# Substitutions in a nanobody designed against RNA 2',3'-cyclic phosphodiesterase

Target, RNA 2',3'-cyclic phosphodiesterase from Alicyclobacillus: MHEAQRGEVQRGEGRRLFFGIALPDTLKQSLGRMQQALQRSGVAAGNWSDPSLFHITVLFLGQRPEEERERLVEAGARAASLASPFELTLGTLGVFERNRILWMGLAENDGMASLRQLHAAVQRAVGALELRDWQLDTRRYQPHLTLARKLDVRTFQALDVPSDIEDAGRGGVRMFPVEQLCLFESTRMAGKLTYPVVKAFPLG

Starting nanobody, numbered sequentially along the chain: QVQLQESGGGLVQAGGSLRLSCAASGNTILIFYMGWYRQAPGKEREFVAGIFIDLPSYADSVKGRFTISRDNAKNTVYLQMNSLKPEDTAVYYCAAQSIRRGGLYWGQGTQVTVSS

The predicted pose of the binder on its target:
Amino acid sequence: MHEAQRGEVQRGEGRRLFFGIALPDTLKQSLGRMQQALQRSGVAAGNWSDPSLFHITVLFLGQRPEEERERLVEAGARAASLASPFELTLGTLGVFERNRILWMGLAENDGMASLRQLHAAVQRAVGALELRDWQLDTRRYQPHLTLARKLDVRTFQALDVPSDIEDAGRGGVRMFPVEQLCLFESTRMAGKLTYPVVKAFPLG
Amino acid sequence: QVQLQESGGGLVQAGGSLRLSCAASGNTILIFYMGWYRQAPGKEREFVAGIFIDLPSYADSVKGRFTISRDNAKNTVYLQMNSLKPEDTAVYYCAAQSIRRGGLYWGQGTQVTVSS
Repeated sequence: MHEAQRGEVQRGEGRRLFFGIALPDTLKQSLGRMQQALQRSGVAAGNWSDPSLFHITVLFLGQRPEEERERLVEAGARAASLASPFELTLGTLGVFERNRILWMGLAENDGMASLRQLHAAVQRAVGALELRDWQLDTRRYQPHLTLARKLDVRTFQALDVPSDIEDAGRGGVRMFPVEQLCLFESTRMAGKLTYPVVKAFPLG
Repeated sequence: QVQLQESGGGLVQAGGSLRLSCAASGNTILIFYMGWYRQAPGKEREFVAGIFIDLPSYADSVKGRFTISRDNAKNTVYLQMNSLKPEDTAVYYCAAQSIRRGGLYWGQGTQVTVSS
């Protein structure tokens, strides 16, 4: 097979991109241990996310032509300049049942409000580019951290988790700082999914 | 239901140390968060320290003096309290959070009294 036909042209002409938030490495490792504990407790899934890939998507861009890269970088910088650093707090586990996705949620607090504002700023900055064949996603933004896909929902629902007591709790203690927005590429290197950072944009 | 049992409270002189323990029993599967809160007379309950899986967090007033740790095999969390001050005097409550639901399960509390 000739070098030009082995996907080198396809890789060079378009990239799967998204704006997102990276997690600290220590938190990724701890969430990986949570995945292992869930598996030991009988939760089954066809695809447990690699902890090194944990992130929170802000805006998915899909496959974008290389000539758009500089403009997307400038849009990310503009959106990030409109935000200040904030903190996010992990919430509880949830499931998108039809999609069979297990995810870690985020607490509904000031950090979530800041994240929604950042998402809106990114949407506006990208929308202003008037990219060819790109349409604004009007669905409600549901930020989350994917832990597994192809979840066997029944095995998760079978966990005998006790009823909660009512408590207005003052928010979690599982916080992490968000100091930058990232533009990620979704690509495979030697058959392995990776999310290299194309550009990081400090907030503010 | 989850039951939380604190132990290790008592009377200690300022500058001294205590170690609190909290054992979870009952339906403890997948309790990933446990923490310590305290309430002094006439004050609201306040966060002291918590541990999410293996990641500790501390209130500013106790950083460097208190250490939280966890034994997952025993479903037990510990609070090592060093360099105690009279203002640390309070009832200390253990708390745990269910992984799928908000809210906290609370222990009955253990008294810590730091004399000057």

Every structure here, and every gain, loss or lack of change, was computed rather than measured.

## F52→L and L104→D

The first candidate combined F52→L and L104→D, and the predicted effect was strongly negative. In the starting design, the CDR2 ring of F52 lay against target L31, M34, L90 and R174, while L104 in CDR3 only grazed target I165 and D167. The candidate could not be placed reliably. A smaller side chain on that mostly hydrophobic patch, or a new acid near D167, could have been responsible.

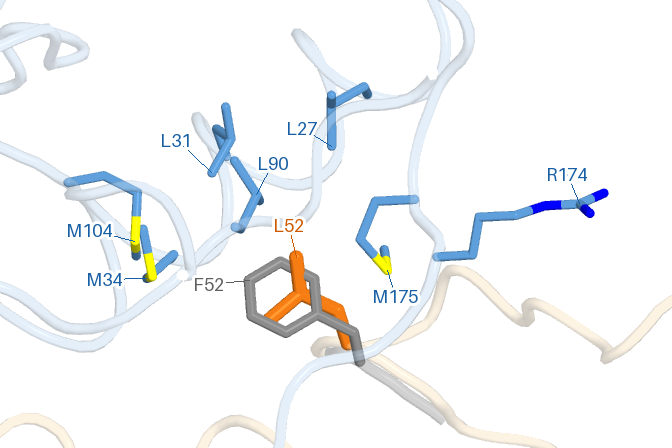
F52→L near target L31, M34, L90 and R174, with the old side chain gray, the new one orange and target residues blue. The close-ups each come from a single predicted structure, whose polar contacts are dashed; some don't hold up in repeat predictions, and the text doesn't count them.

## G103→Y and Y105→E

With G103→Y and Y105→E in CDR3, the modelled interaction got weaker. Y105 had covered the target loop from P162 to I165 and hydrogen-bonded to it, whereas G103 had been peripheral. Neither replacement found a lasting contact, the pose shifted, and binder N27 lost its hydrogen bonds to target D160. Glutamate plausibly suited the neighborhood of target D164 poorly, although it was not tried alone.

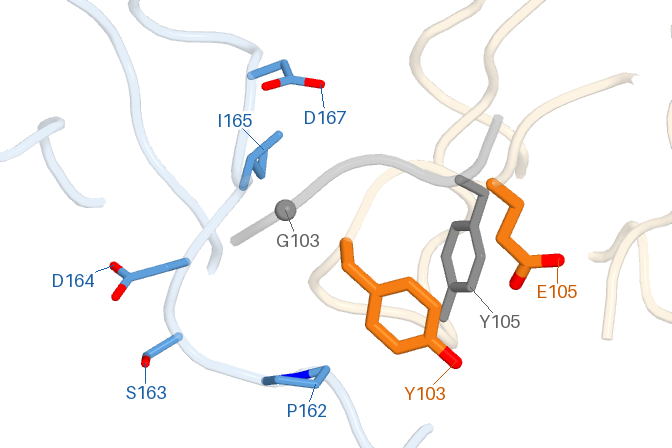
Y105→E and G103→Y beside target P162, S163, D164, I165 and D167.

## Q97→I

Q97→I in CDR3 was predicted to be highly advantageous, and this candidate became the incumbent. The glutamine had hydrogen-bonded to target R174; isoleucine rested against target V173 instead. Elsewhere, binder L55 gained a backbone hydrogen bond to R174, binder F32 reached target L38 and binder I29 reached target L159, while some contacts with target D160 and P162 disappeared. Nonpolar contact with the exposed valine, and the accompanying adjustments, apparently outweighed the lost polar bonds.

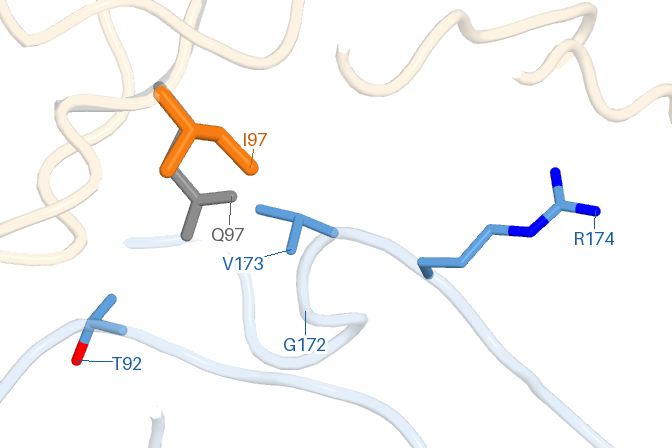
Q97→I with target T92, G172, V173 and R174.

## I29→A

The CDR1 substitution I29→A made the modelled interaction much weaker. Isoleucine had touched target S41 and L159, but alanine only brushed S41. The pose moved, separating binder F32 from target L38 and binder L55 from target R174. In this background, the longer side chain seemed to help seat the nanobody.

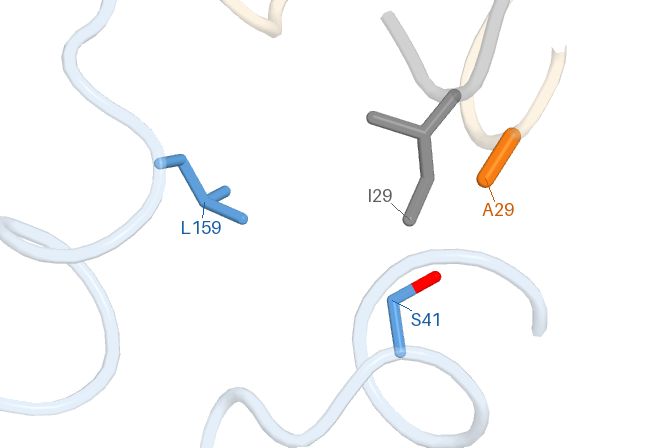
I29→A next to target S41 and L159.

## I29→H and I53→A

Pairing I29→H with I53→A had a large negative predicted effect. In the incumbent, I29 met target S41 and L159, and I53 in CDR2 leaned on target S30 and M34. No dependable pose emerged for the candidate. A more polar ring at one site and a truncation at the other probably both cost hydrophobic contact, but their shares could not be separated.

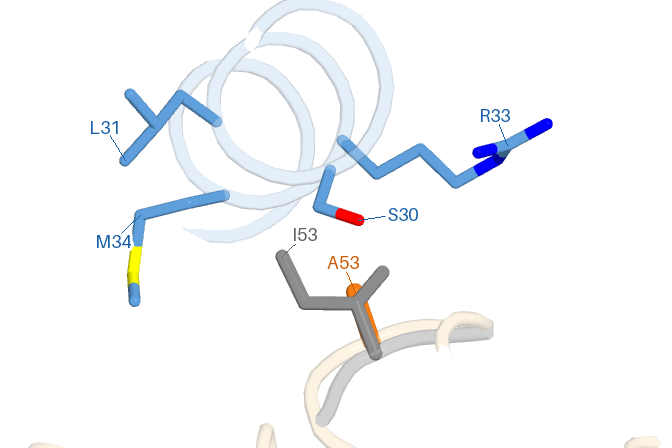
I53→A facing target S30, L31, R33 and M34.

## S57→Y

S57→Y in CDR2 was predicted to be very damaging. The serine had hardly reached target R174, and tyrosine made fuller contact with both V173 and R174. However, binder L55 lost its contact and backbone hydrogen bond with R174, and binder F52 lost V173. The ring seemed to gain its place at its neighbors' expense.

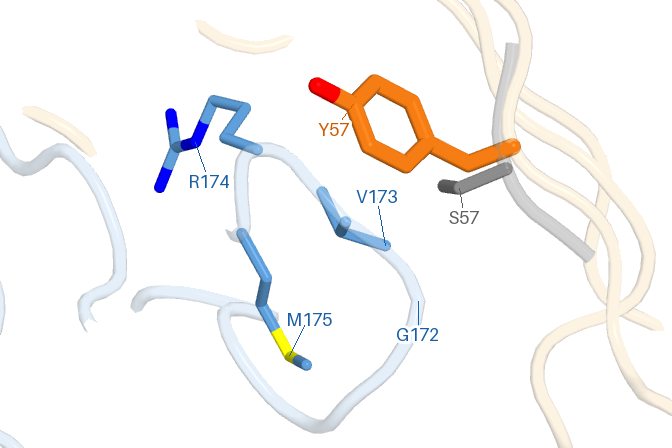
S57→Y alongside target G172, V173, R174 and M175.

## I29→V and I97→L

Under I29→V and I97→L, the modelled interaction weakened sharply. Valine retained only glancing contact with target S41 and L159. Leucine still met target V173, as isoleucine had, but binder I99 no longer did. New contacts, including a hydrogen bond from binder S57 to target R174, did not compensate. Side-chain shape apparently mattered even among similar residues, though either substitution could have dominated.

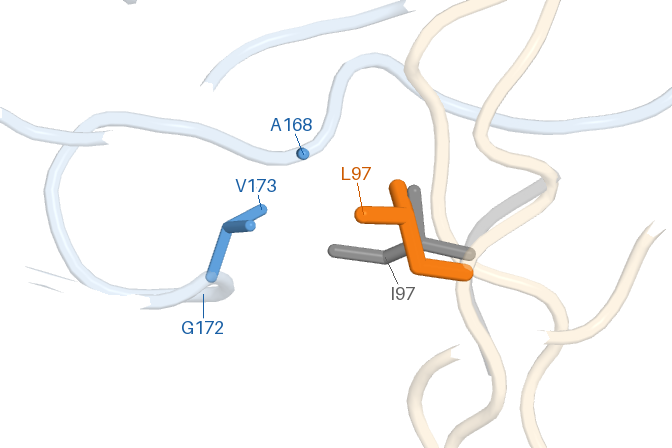
I97→L near target A168, G172 and V173.

## S57→I

For S57→I, the predicted effect was strongly negative. Isoleucine pressed against target R174 more than serine had, but binder I29 lost target L159 and binder I99 lost target V173. As with tyrosine, the backbone hydrogen bond from binder L55 to R174 vanished, suggesting that bulk at position 57 disturbed the fit of CDR2.

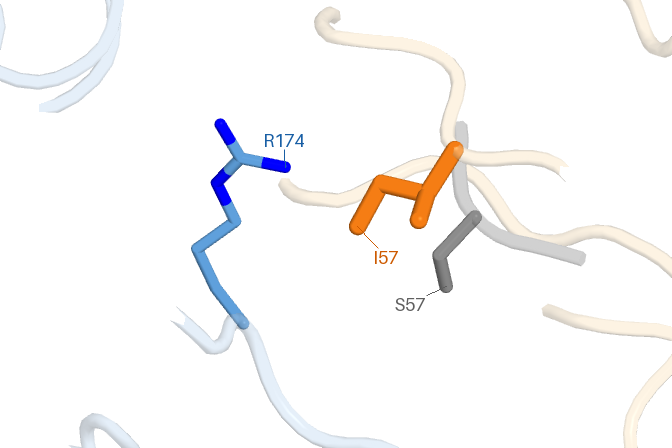
S57→I beside target R174.

## F52→T, D54→K and I97→V

The combination of F52→T, D54→K and I97→V was predicted to be severely damaging. F52 had covered target L31, L90, V173 and R174, and I97 had touched V173. D54 had formed a hydrogen bond with target S30 and a salt bridge with target R33. The candidate had no trustworthy pose. Shrinking hydrophobic side chains and putting a positive charge opposite R33 were both plausible causes.

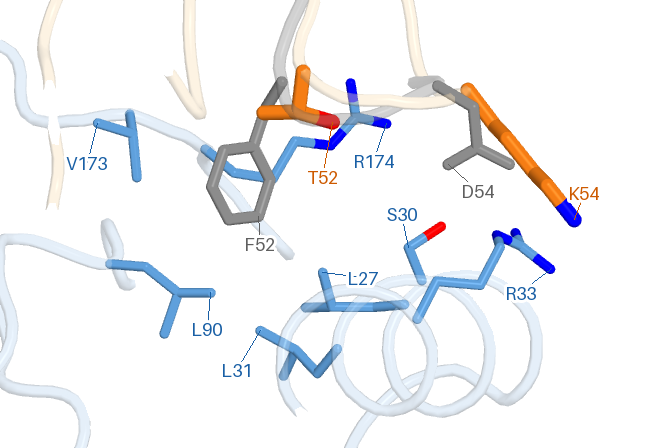
F52→T and D54→K, laid onto the incumbent's pose, with target L31, S30, R33, L90, V173 and R174.

## S98→D, I99→L and G103→T

With S98→D, I99→L and G103→T in CDR3, the modelled interaction got stronger, giving a new incumbent that also kept I97. Position 98 stayed marginal, skimming target V161 rather than T92. Leucine at 99 preserved the backbone hydrogen bond to target L93 and the contacts with L93, M104 and V173. Threonine settled against target S163 and I165, where glycine had scarcely reached I165. That added surface may have helped, but no substitution was tested separately.

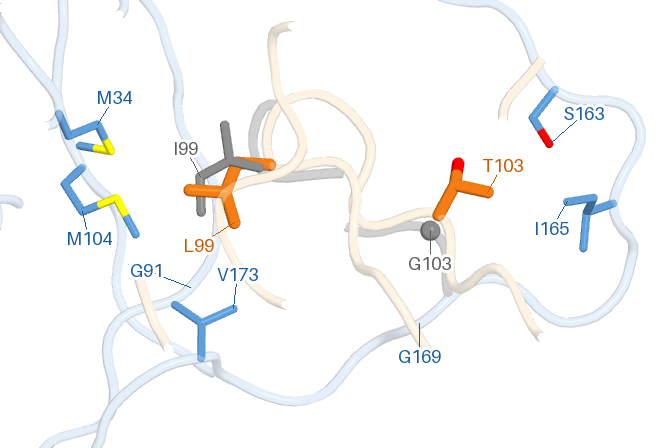
I99→L and G103→T with target M104, V173, S163 and I165.

## F52→Q, L55→R and L99→I

F52→Q, L55→R and the reversion L99→I together had a strongly negative predicted effect, with no reliable placement. F52 had occupied the patch around target L27, L31, L90 and M104, and L55 had lain against target L27, S30 and R174. Isoleucine at 99 had worked in earlier incumbents, so the likelier explanation was putting polar side chains on that patch, one of them positively charged near R174.

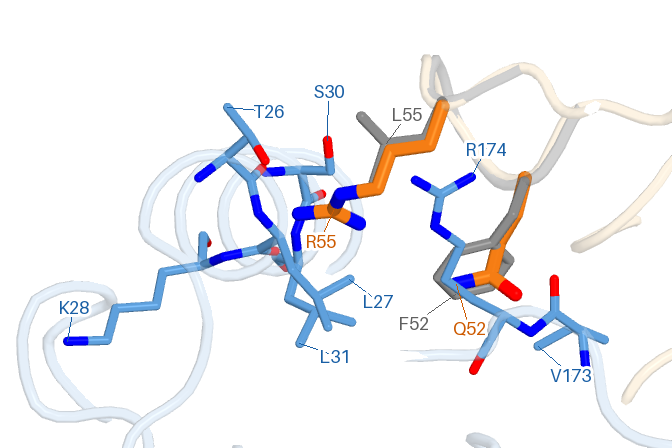
F52→Q and L55→R, laid onto the incumbent's pose, among target L27, S30, L31, V173 and R174.

## F52→Y

On its own, F52→Y was predicted to be highly damaging. Phenylalanine had been surrounded by target L27, L31, L90, M104, V173 and R174, and adding just a hydroxyl left the complex without a credible pose. The site may have lacked either room or a hydrogen-bond partner for that group. Together with the earlier replacements, this suggested a need for both the size and the nonpolar character of phenylalanine.

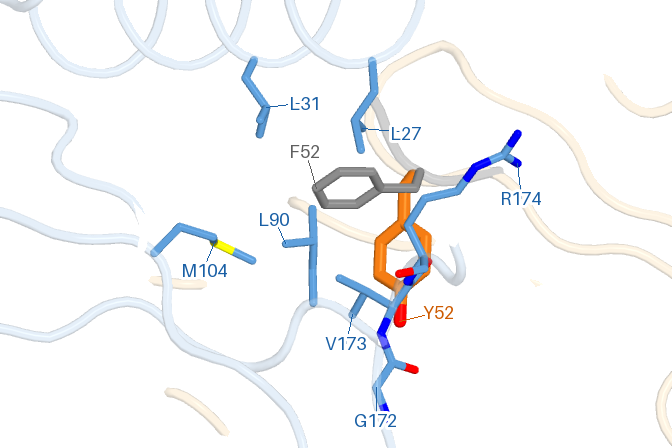
F52→Y, laid onto the incumbent's pose, near target L27, L31, L90, M104, V173 and R174.

## L30→G, F32→L and T103→S

The modelled interaction became far weaker with L30→G, F32→L and T103→S. In CDR1, L30 had touched target L159, and F32 had rested on the target helix at M34, A37 and L38. T103 had met target S163 and I165. Each substitution removed nonpolar surface, which could explain the uncertain pose without identifying the costliest loss.

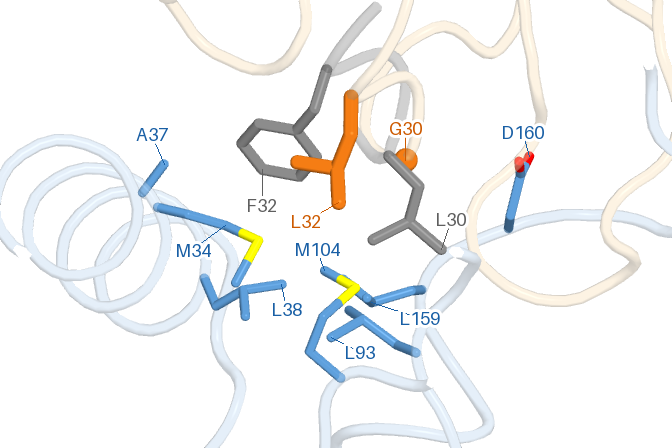
F32→L and L30→G with target M34, A37, L38 and L159.

## F32→D

F32→D alone gave a large negative predicted effect. The ring had covered target M34, A37 and L38, and the aspartate candidate could not be positioned with confidence. Those nonpolar side chains offered nothing to balance a charge, so the substitution probably both removed useful contact and made burial costly.

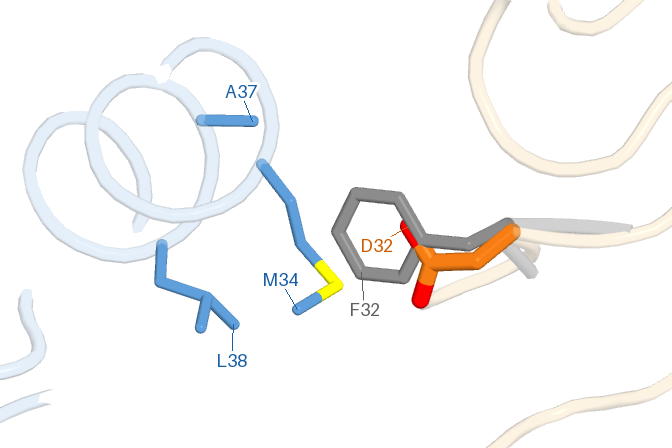
F32→D, laid onto the incumbent's pose, opposite target M34, A37 and L38.

## G102→E and T103→S

G102→E with T103→S was predicted to be very damaging. Glycine had shared a backbone hydrogen bond with target G169; glutamate instead touched target T92 and R170 and formed a salt bridge with R174. Serine only grazed target I165. Meanwhile, binder I97 and L99 both lost target V173, and binder L55 lost R174. The new charge pair apparently could not repay the disrupted packing.

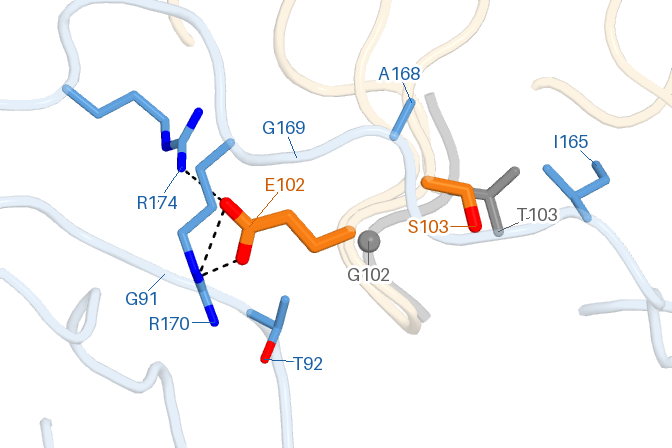
G102→E and T103→S near target T92, I165, G169, R170 and R174.

## F32→Q and R101→N

The predicted effect of F32→Q and R101→N was heavily negative, and no convincing pose remained. Glutamine put a polar amide where F32 had met target M34, A37 and L38. Asparagine could not reproduce the salt bridge from R101 to target D160. Given the result with aspartate, position 32 might have accounted for the loss, leaving the value of the salt bridge unresolved.

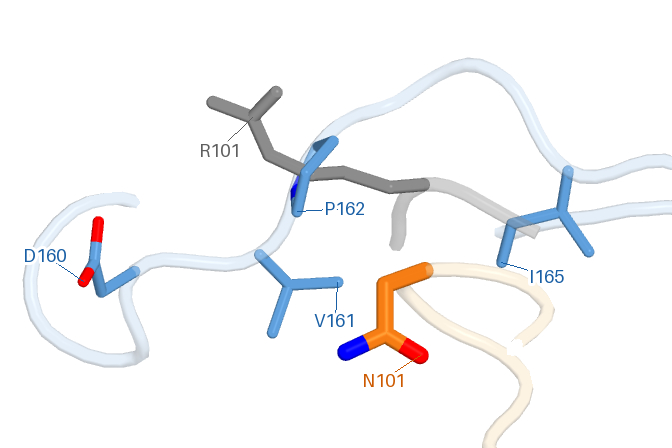
R101→N beside target D160, V161, P162 and I165.

## F32→Y and T103→I

Combining F32→Y with T103→I greatly weakened the modelled interaction. Tyrosine kept target M34 and A37 but lost L38, while isoleucine lost target S163 and only brushed I165. The pose shifted, and binder Y105 also parted from I165. The hydroxyl may have kept the ring from seating fully, although the larger residue at 103 could also have moved the nanobody.

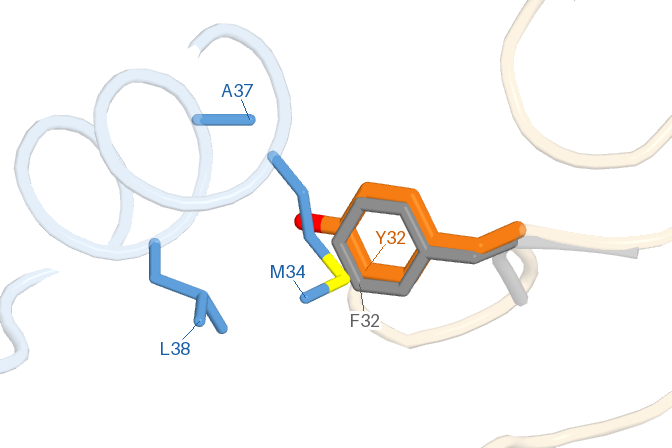
F32→Y against target M34, A37 and L38.

## I29→A and Y33→F

I29→A with Y33→F in CDR1 was predicted to be advantageous, and the candidate replaced the incumbent. Alanine kept the contact with target L159, and phenylalanine kept the one with target V173. Binder T103 lost target S163 and binder Y105 lost target I165, so the contacts did not explain the gain. Removing a hydroxyl near V173 may have helped. Since I29→A alone had been very damaging in an earlier background, its effect probably depended on Y33→F, the intervening CDR3 substitutions, or both.

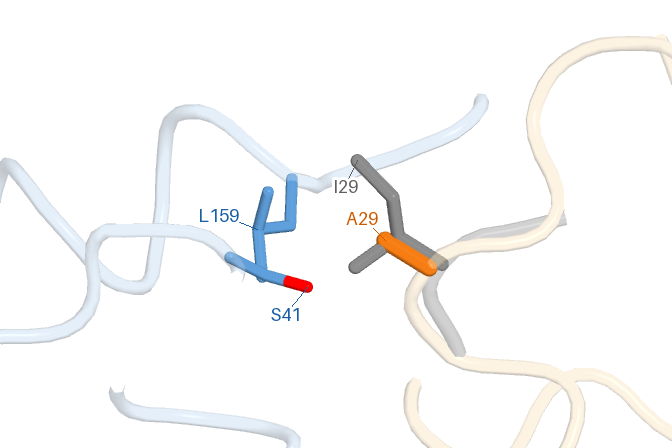
I29→A by target S41 and L159.

## What the predictions favor against this target

The best design carried I29→A, Y33→F, Q97→I, S98→D, I99→L and G103→T. Its modelled interaction was much stronger than that of the starting nanobody, and its interface was predicted with confidence.

Final nanobody: QVQLQESGGGLVQAGGSLRLSCAASGNTALIFFMGWYRQAPGKEREFVAGIFIDLPSYADSVKGRFTISRDNAKNTVYLQMNSLKPEDTAVYYCAAIDLRRGTLYWGQGTQVTVSS

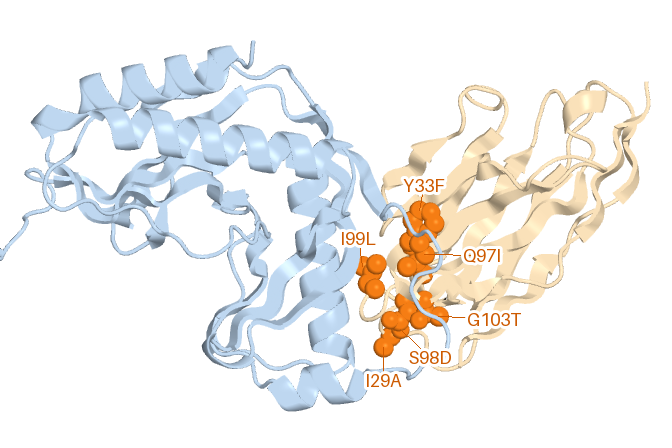
The whole final complex, with the target pale blue, the binder pale orange and side chains that differ from the start as orange spheres.

The predictions favored closely fitted hydrophobic side chains at the center. Phenylalanine suited binder position 52, against target L31, L90 and V173, and position 32, against target M34, A37 and L38. Every candidate that replaced either fared much worse, even with tyrosine. Binder F33, I97 and L99 gathered around target V173, with Q97→I the only gain traced to a single substitution. Aliphatic I53 and L55 on the binder covered the target helix around S30.

The favored design also kept specific polar pairings: binder D54 with target S30 and R33, binder R101 with target D160, and the backbone of binder L99 with target L93. Their individual contributions were not isolated.

The predictions argued against charge or added polarity at binder positions 32 and 52, and against bulk at 57, where serine did best. Glycine at 102 and threonine at 103 were worth keeping on more limited evidence, while the best size at 29 depended on context. New contacts, even a salt bridge, were not favored when they came at the cost of the existing fit around target V173 and R174.